# Fitting a Helical Minibinder to a Barstar Domain

This site on a barstar (barnase inhibitor) domain-containing protein from Intrasporangiaceae combines a hydrophobic patch with acidic surroundings. A binder has to cover nonpolar side chains without stranding the neighboring carboxylates away from water or polar partners. All structures and binding effects described here, however plausible, were computed rather than measured.

Target sequence: MIRTIGPKVDLAGLIADAIEEGREVHVVEATETKQGTLEAFAEALDFPGWFGHNLDALADCLDHLAEHATQPWELIVDHVAALRAADDPAYTGLHLVLADLTLRHPSIHVTLLAR

Starting binder: GSAFLSREELEEEAVELIRFLNLSRRRARRFSKDPEYRRKVRQEVNEALREFARLYREFRRED

In silico complex, binder last:
């Protein structure tokens, strides 16, 4: 499942809800650039050293982590509106990668915060 | 509300807590071969997360 919420957001509430559902919570803060956003994913999810810093590599790294996950996830990506405004193609590509992830791994929920 | 934290400050605290606890869990998995220690860390992380959720719910109800 992938959903978009905003611009009014209660992030602490979303985190608390996910915890109560037994989900491992990850928060990624998108930036106004594709590379900055990819770096935010790598940092928040502790990507392996072979991460190539592109959308195909992001898809591969997320898929790898999802295959080894021990509980369902809530993956929250904040500030996607800022990325979309500054680099719409990067936003569109990111959205497709994340939507595809949730189809392949139904235990992973993605929440995009449109702020 | 009666809380001393703004909503934004509460968000920052929540994100920092999540990142710290996720890191602690990963370290135990990567650097300990003792299954009892790894289980204990996992239990402590889960307890801390549930306590955060409980306190947040109480905070919202008081507002």

The 63-residue binder presented two helices. Helix 1 ran from target L11 and A12 across target I15, V25 and V27 to the loop bearing target D46. Helix 2 lay along the target helix carrying A16, I19 and E20. Below, residues belong to the binder unless labeled as the target's, and each round began from the parent, the best design so far.

## The hydrophobic patch and its borders

Round 1 tried E11T+I18F+F52K, and predicted affinity decreased sharply. No reliable binding pose remained. In the parent, E11 had formed a salt bridge with target R115, while I18 rested against target I15 and V25. Phenylalanine may have been too bulky there, although any of the swaps could have contributed.

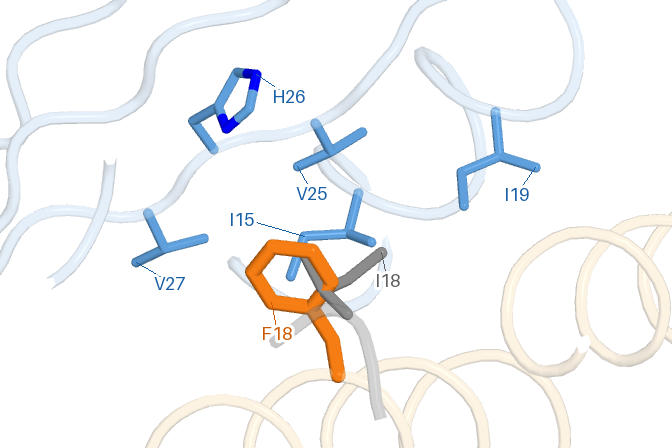
I18F is shown near target I15, V25 and V27, with the old side chain gray, the new one orange and target residues blue. These views use one predicted model apiece and draw its polar contacts as dashes; the description keeps to bonds found in a majority of the models.

In round 2, I18A+F52N underperformed in silico and could not be placed with confidence. Alanine probably fell short of the patch, while asparagine replaced a helix 2 ring that had grazed target A12, I15, A16 and I19.

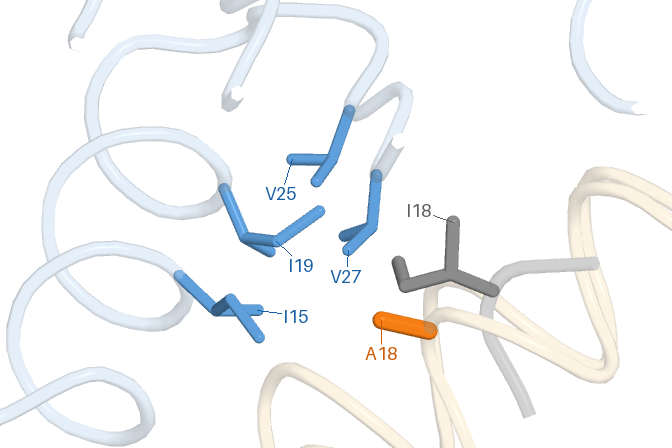
I18A is shown beside target I15, I19, V25 and V27.

L10K+R25I, in round 3, was disfavored by the calculation, and its pose was uncertain. Lysine put a charge where leucine had touched target A12, and isoleucine could not reproduce the salt bridge from R25 to target E24.

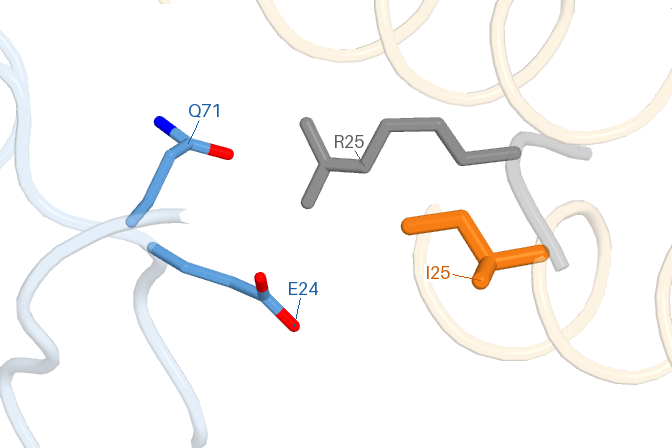
R25I appears with target E24 and Q71.

Round 4 introduced E11R+R26K, which was predicted to impair binding. R26 had paired with target D46, and lysine kept its charge, whereas E11R reversed the charge facing target R115. Repulsion was plausible, but there was no dependable pose in which to check it.

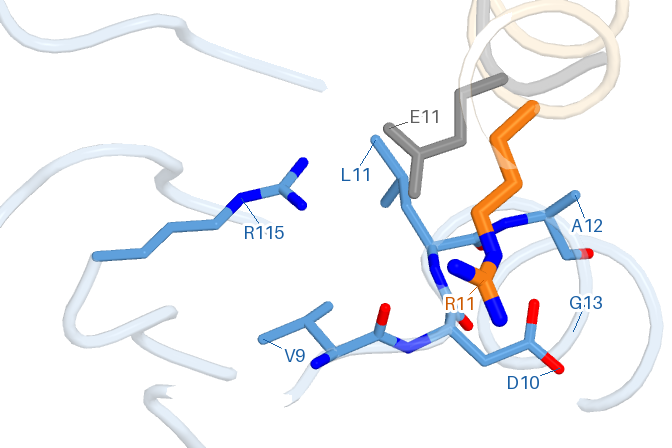
E11R, laid onto the parent's pose, is shown near target L11, A12 and R115.

The round 5 combination, A14V+N22S+L49F+R50M, was computed to be unfavorable. A14 had touched target A12, N22 had hydrogen-bonded to the backbone of target V25, and L49 had met target I19, which R50 only brushed. With the new pose unresolved, crowding and a shortened polar reach both remained possible causes.

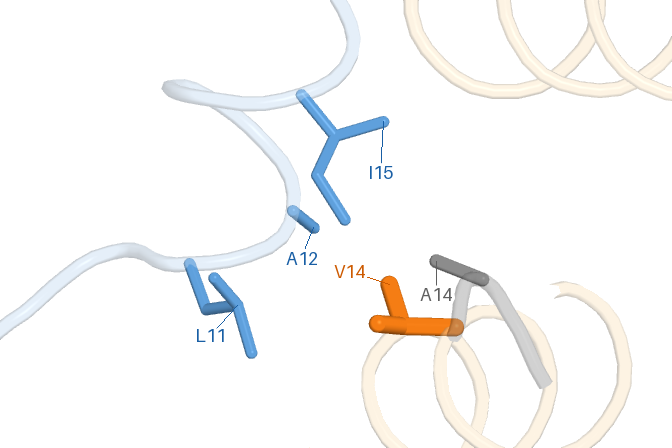
A14V is shown among target L11, A12 and I15.

Round 6 tried I18V+L49R, and predicted affinity increased sharply, making this the new parent. Valine, one carbon smaller than isoleucine, kept target I15 and V25 and added target V27, while A14 gained target I15. This suggested that helix 1 had settled more snugly. R49 still lay against target I19, as arginine's aliphatic stem allows. Neither swap was tested alone.

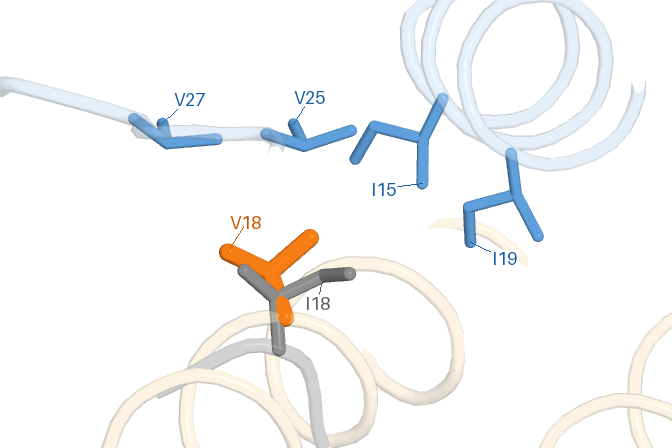
I18V is shown beside target I15, I19, V25 and V27.

In round 7, E11L+R25Y was strongly disfavored by the calculation and yielded no trustworthy pose. Both swaps removed charges from helix 1, so losing the salt bridges to target R115 and E24 was a likely cost.

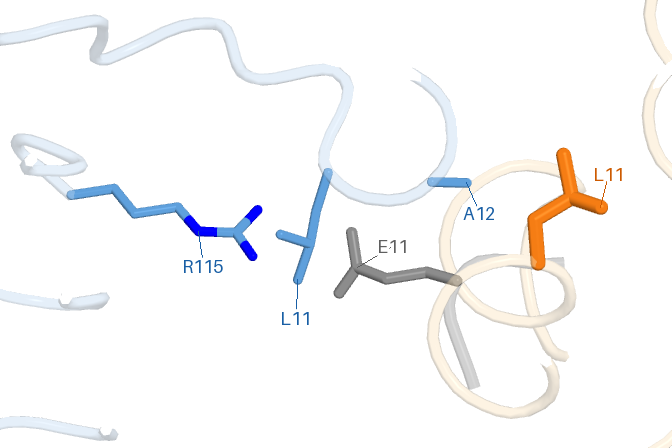
E11L, laid onto the parent's pose, appears with target L11, A12 and R115.

L10A+E11M+A14V+F52D greatly underperformed in silico in round 8. Its placement was uncertain, but the swaps reshaped side chains that had covered target A12 and removed the partner of target R115. Aspartate also brought negative charge toward an acidic target, where F52 had rested on target A16.

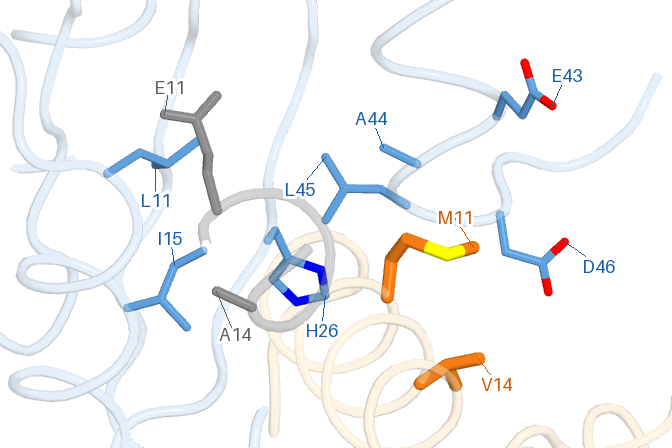
E11M+A14V, laid onto the parent's pose, is shown with target residues including L11, I15 and D46.

## The target helix and the acidic loop

Round 9 tested L10M+R49I+Y56S; predicted affinity was essentially unchanged, and the parent was retained. M10 and I49 preserved contact with target A12 and I19, respectively. Serine gave up tyrosine's hydrogen bond to target D10 and most of its packing, so Y56 was either dispensable or compensated by the other swaps.

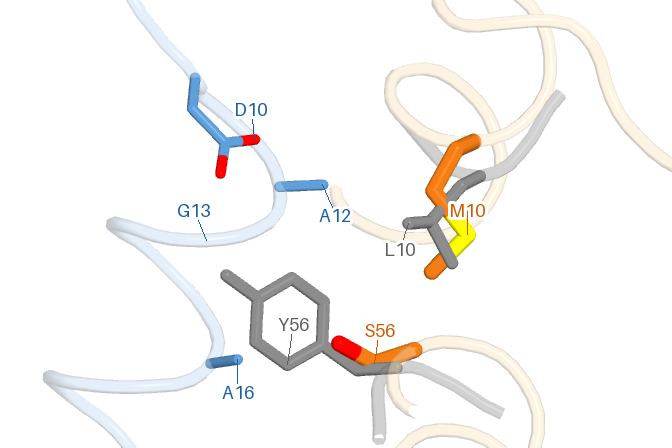
Y56S+L10M is shown with target D10, A12, G13 and A16.

Round 10 introduced N22Q+S24A, which was predicted to improve binding and was carried forward. Glutamine, one methylene longer, traded the backbone of target V25 for hydrogen bonds to target D46 and the backbone of target E43 and A44. R29 also gained a salt bridge with target D46. Position 24 made no steady contact, pointing toward Q22, although alanine may have helped by stabilizing helix 1.

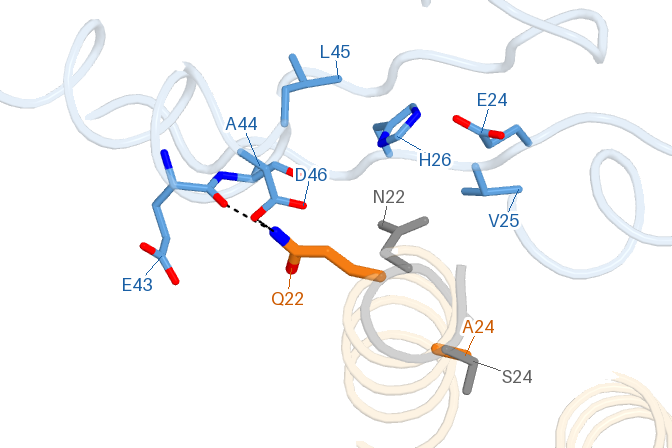
N22Q+S24A appears near target V25, E43, A44 and D46.

With L21F+R49A+Y56F in round 11, predicted affinity decreased steeply. F21 merely grazed target V25, A49 still touched target I19, and F56 kept its packing without the hydrogen bond to target D10. Since round 9 had tolerated losing that bond, other losses may have mattered more: A14 left target I15, L17 left target I19, and Q22 lost its hydrogen bond to target D46.

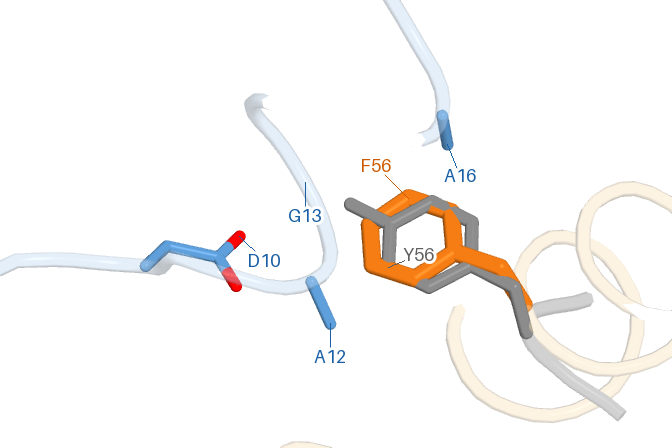
Y56F is shown against target D10, A12, G13 and A16.

The round 12 set, A14W+V18S+Q22Y+Y56F, was computed to be highly unfavorable. No credible pose emerged. Tryptophan probably overfilled alanine's space against target A12 and I15, serine offered the hydrophobic patch a hydroxyl, and Y22 lacked glutamine's hydrogen-bonding amide.

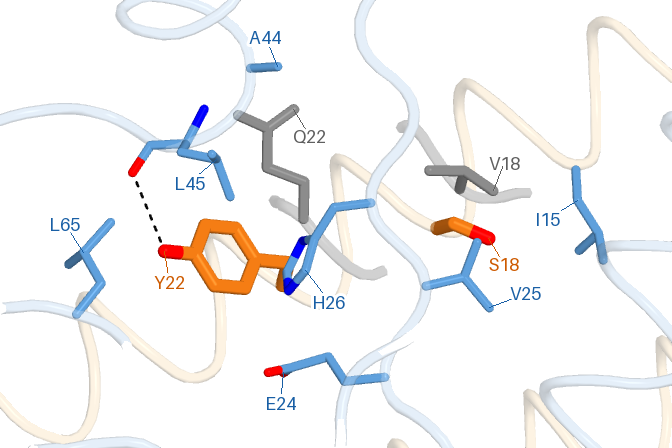
Q22Y+V18S appears with target residues including I15, V25, H26 and A44.

In round 13, L10I+E13A+A53V outperformed the parent in silico and replaced it. On helix 2, V53 reached target I19 and E20, where alanine no longer made steady contact. I10 kept target A12, and position 13 stayed outside the interface. The pose shifted: R26 and R49 hydrogen-bonded to the backbone of target E43 and R23, respectively, and F52 met target I15, while E11 lost its contacts and A14 left target I15. The gain may have reflected this whole rearrangement.

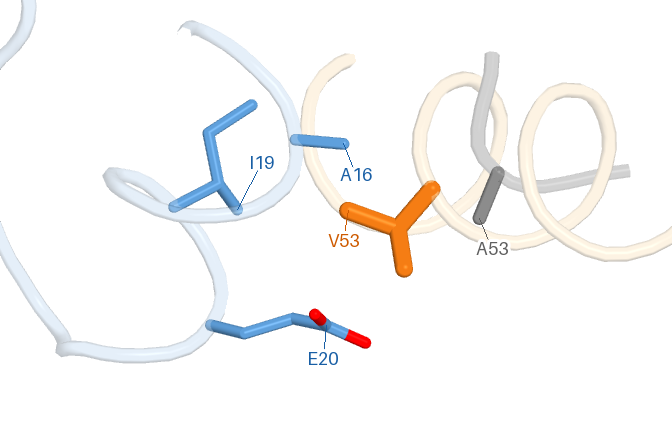
A53V is shown beside target A16, I19 and E20.

R26Q+F52Y, in round 14, was predicted to impair binding severely. Glutamine surrendered salt bridges to target E43 and D46, and R29 lost its bridge to target D46 too. Neither a hydrogen bond from Y52 to the backbone of target A12 nor restored E11 contacts compensated. Leaving the loop's charge unpaired, or burying a hydroxyl, could have been responsible.

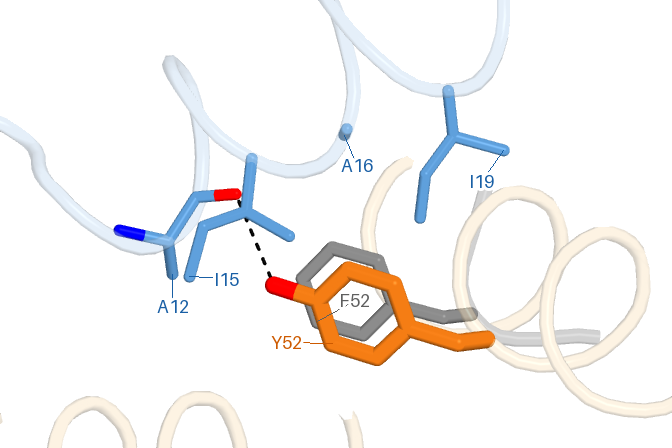
F52Y appears among target A12, I15, A16 and I19.

## The charged rim

Round 15 combined E12R+R29E+R49K, and the calculation disfavored it. Position 12 stayed off the target, while E29 lost contact with target D46, as expected for like charges. In a shifted pose, K49 kept target I19 but lost the backbone of target R23, V18 left target V27, and R26 released target E43.

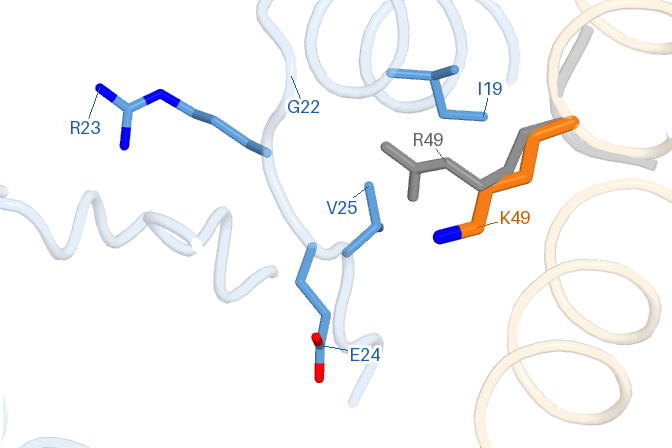
R49K is shown near target I19, R23 and V25.

In round 16, L17F+R29E+R57L underperformed in silico. F17 packed against target I19, which leucine had only brushed, but the salt bridges from R29 to target D46 and from R57 to target E20 disappeared. The added packing apparently did not repay the lost charge pairing.

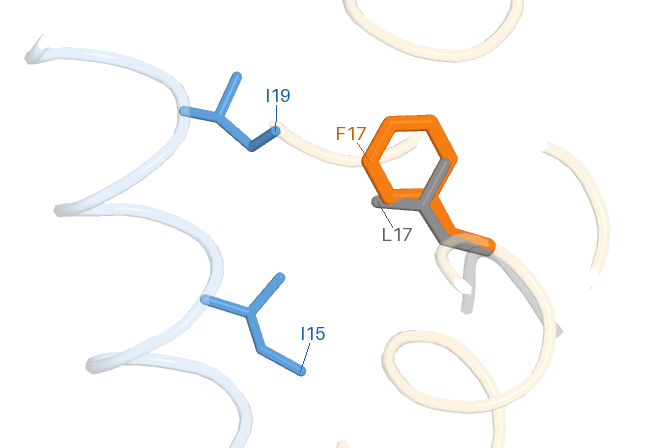
L17F appears beside target I15 and I19.

Round 17 tried R7E+R26I+V45M+F59W, which was computed to be favorable and became the parent. Position 7 lost its salt bridge to target D10, I26 retained only packing on target D46, and M45 and W59 made no steady target contact. E11 regained target L11 and R115, and V18 regained target I15, but both had also done so in round 16. The contacts did not clearly explain the gain.

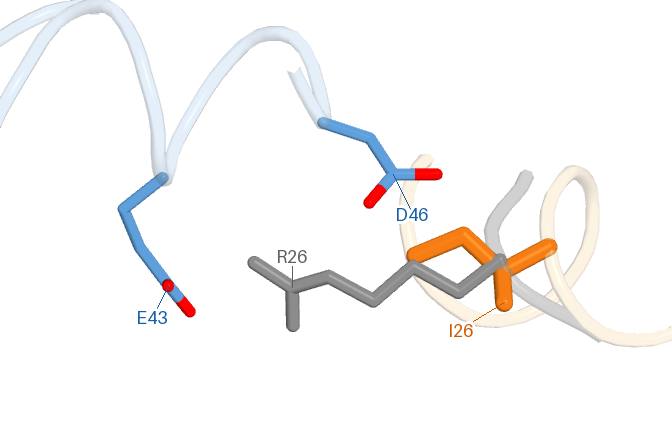
R26I is shown with target E43 and D46.

## The assembled interface

The round 17 design was the best overall and far outperformed the start in silico. It carried R7E+L10I+E13A+I18V+N22Q+S24A+R26I+V45M+L49R+A53V+F59W, and its interface was modelled with confidence.

Final binder: GSAFLSEEEIEEAAVELVRFLQLARIRARRFSKDPEYRRKVRQEMNEARREFVRLYREWRRED

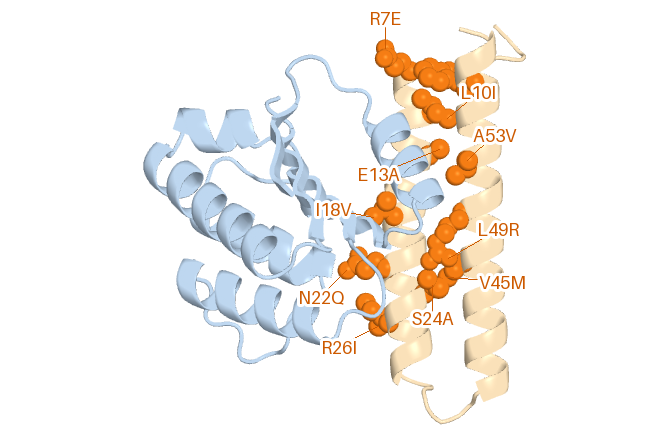
The final complex shows the target in pale blue and the binder in pale orange, with side chains that differ from the start as orange spheres.

Because swaps always came in groups, preferences at single positions remained inferences. The predictions favored compact nonpolar side chains at the center: I10 and A14 against target A12, V18 against target I15, V25 and V27, and V53 against target I19. The stem of R49 and the rings of F52 and Y56 extended this cover, although Y56 seemed replaceable.

Around the center, the predictions favored a glutamine at 22, long enough to reach the backbone of target E43 and A44, and complementary charges: E11 for target R115, R25 for target E24, R29 for target D46, and R57 for target D17 and E20. Position 26 could be nonpolar in a design where R29 still paired with the loop. They disfavored combinations that enlarged position 14, made position 18 aromatic, tiny or polar, added polarity at 52, or removed or reversed the charges at 11, 25 and 29.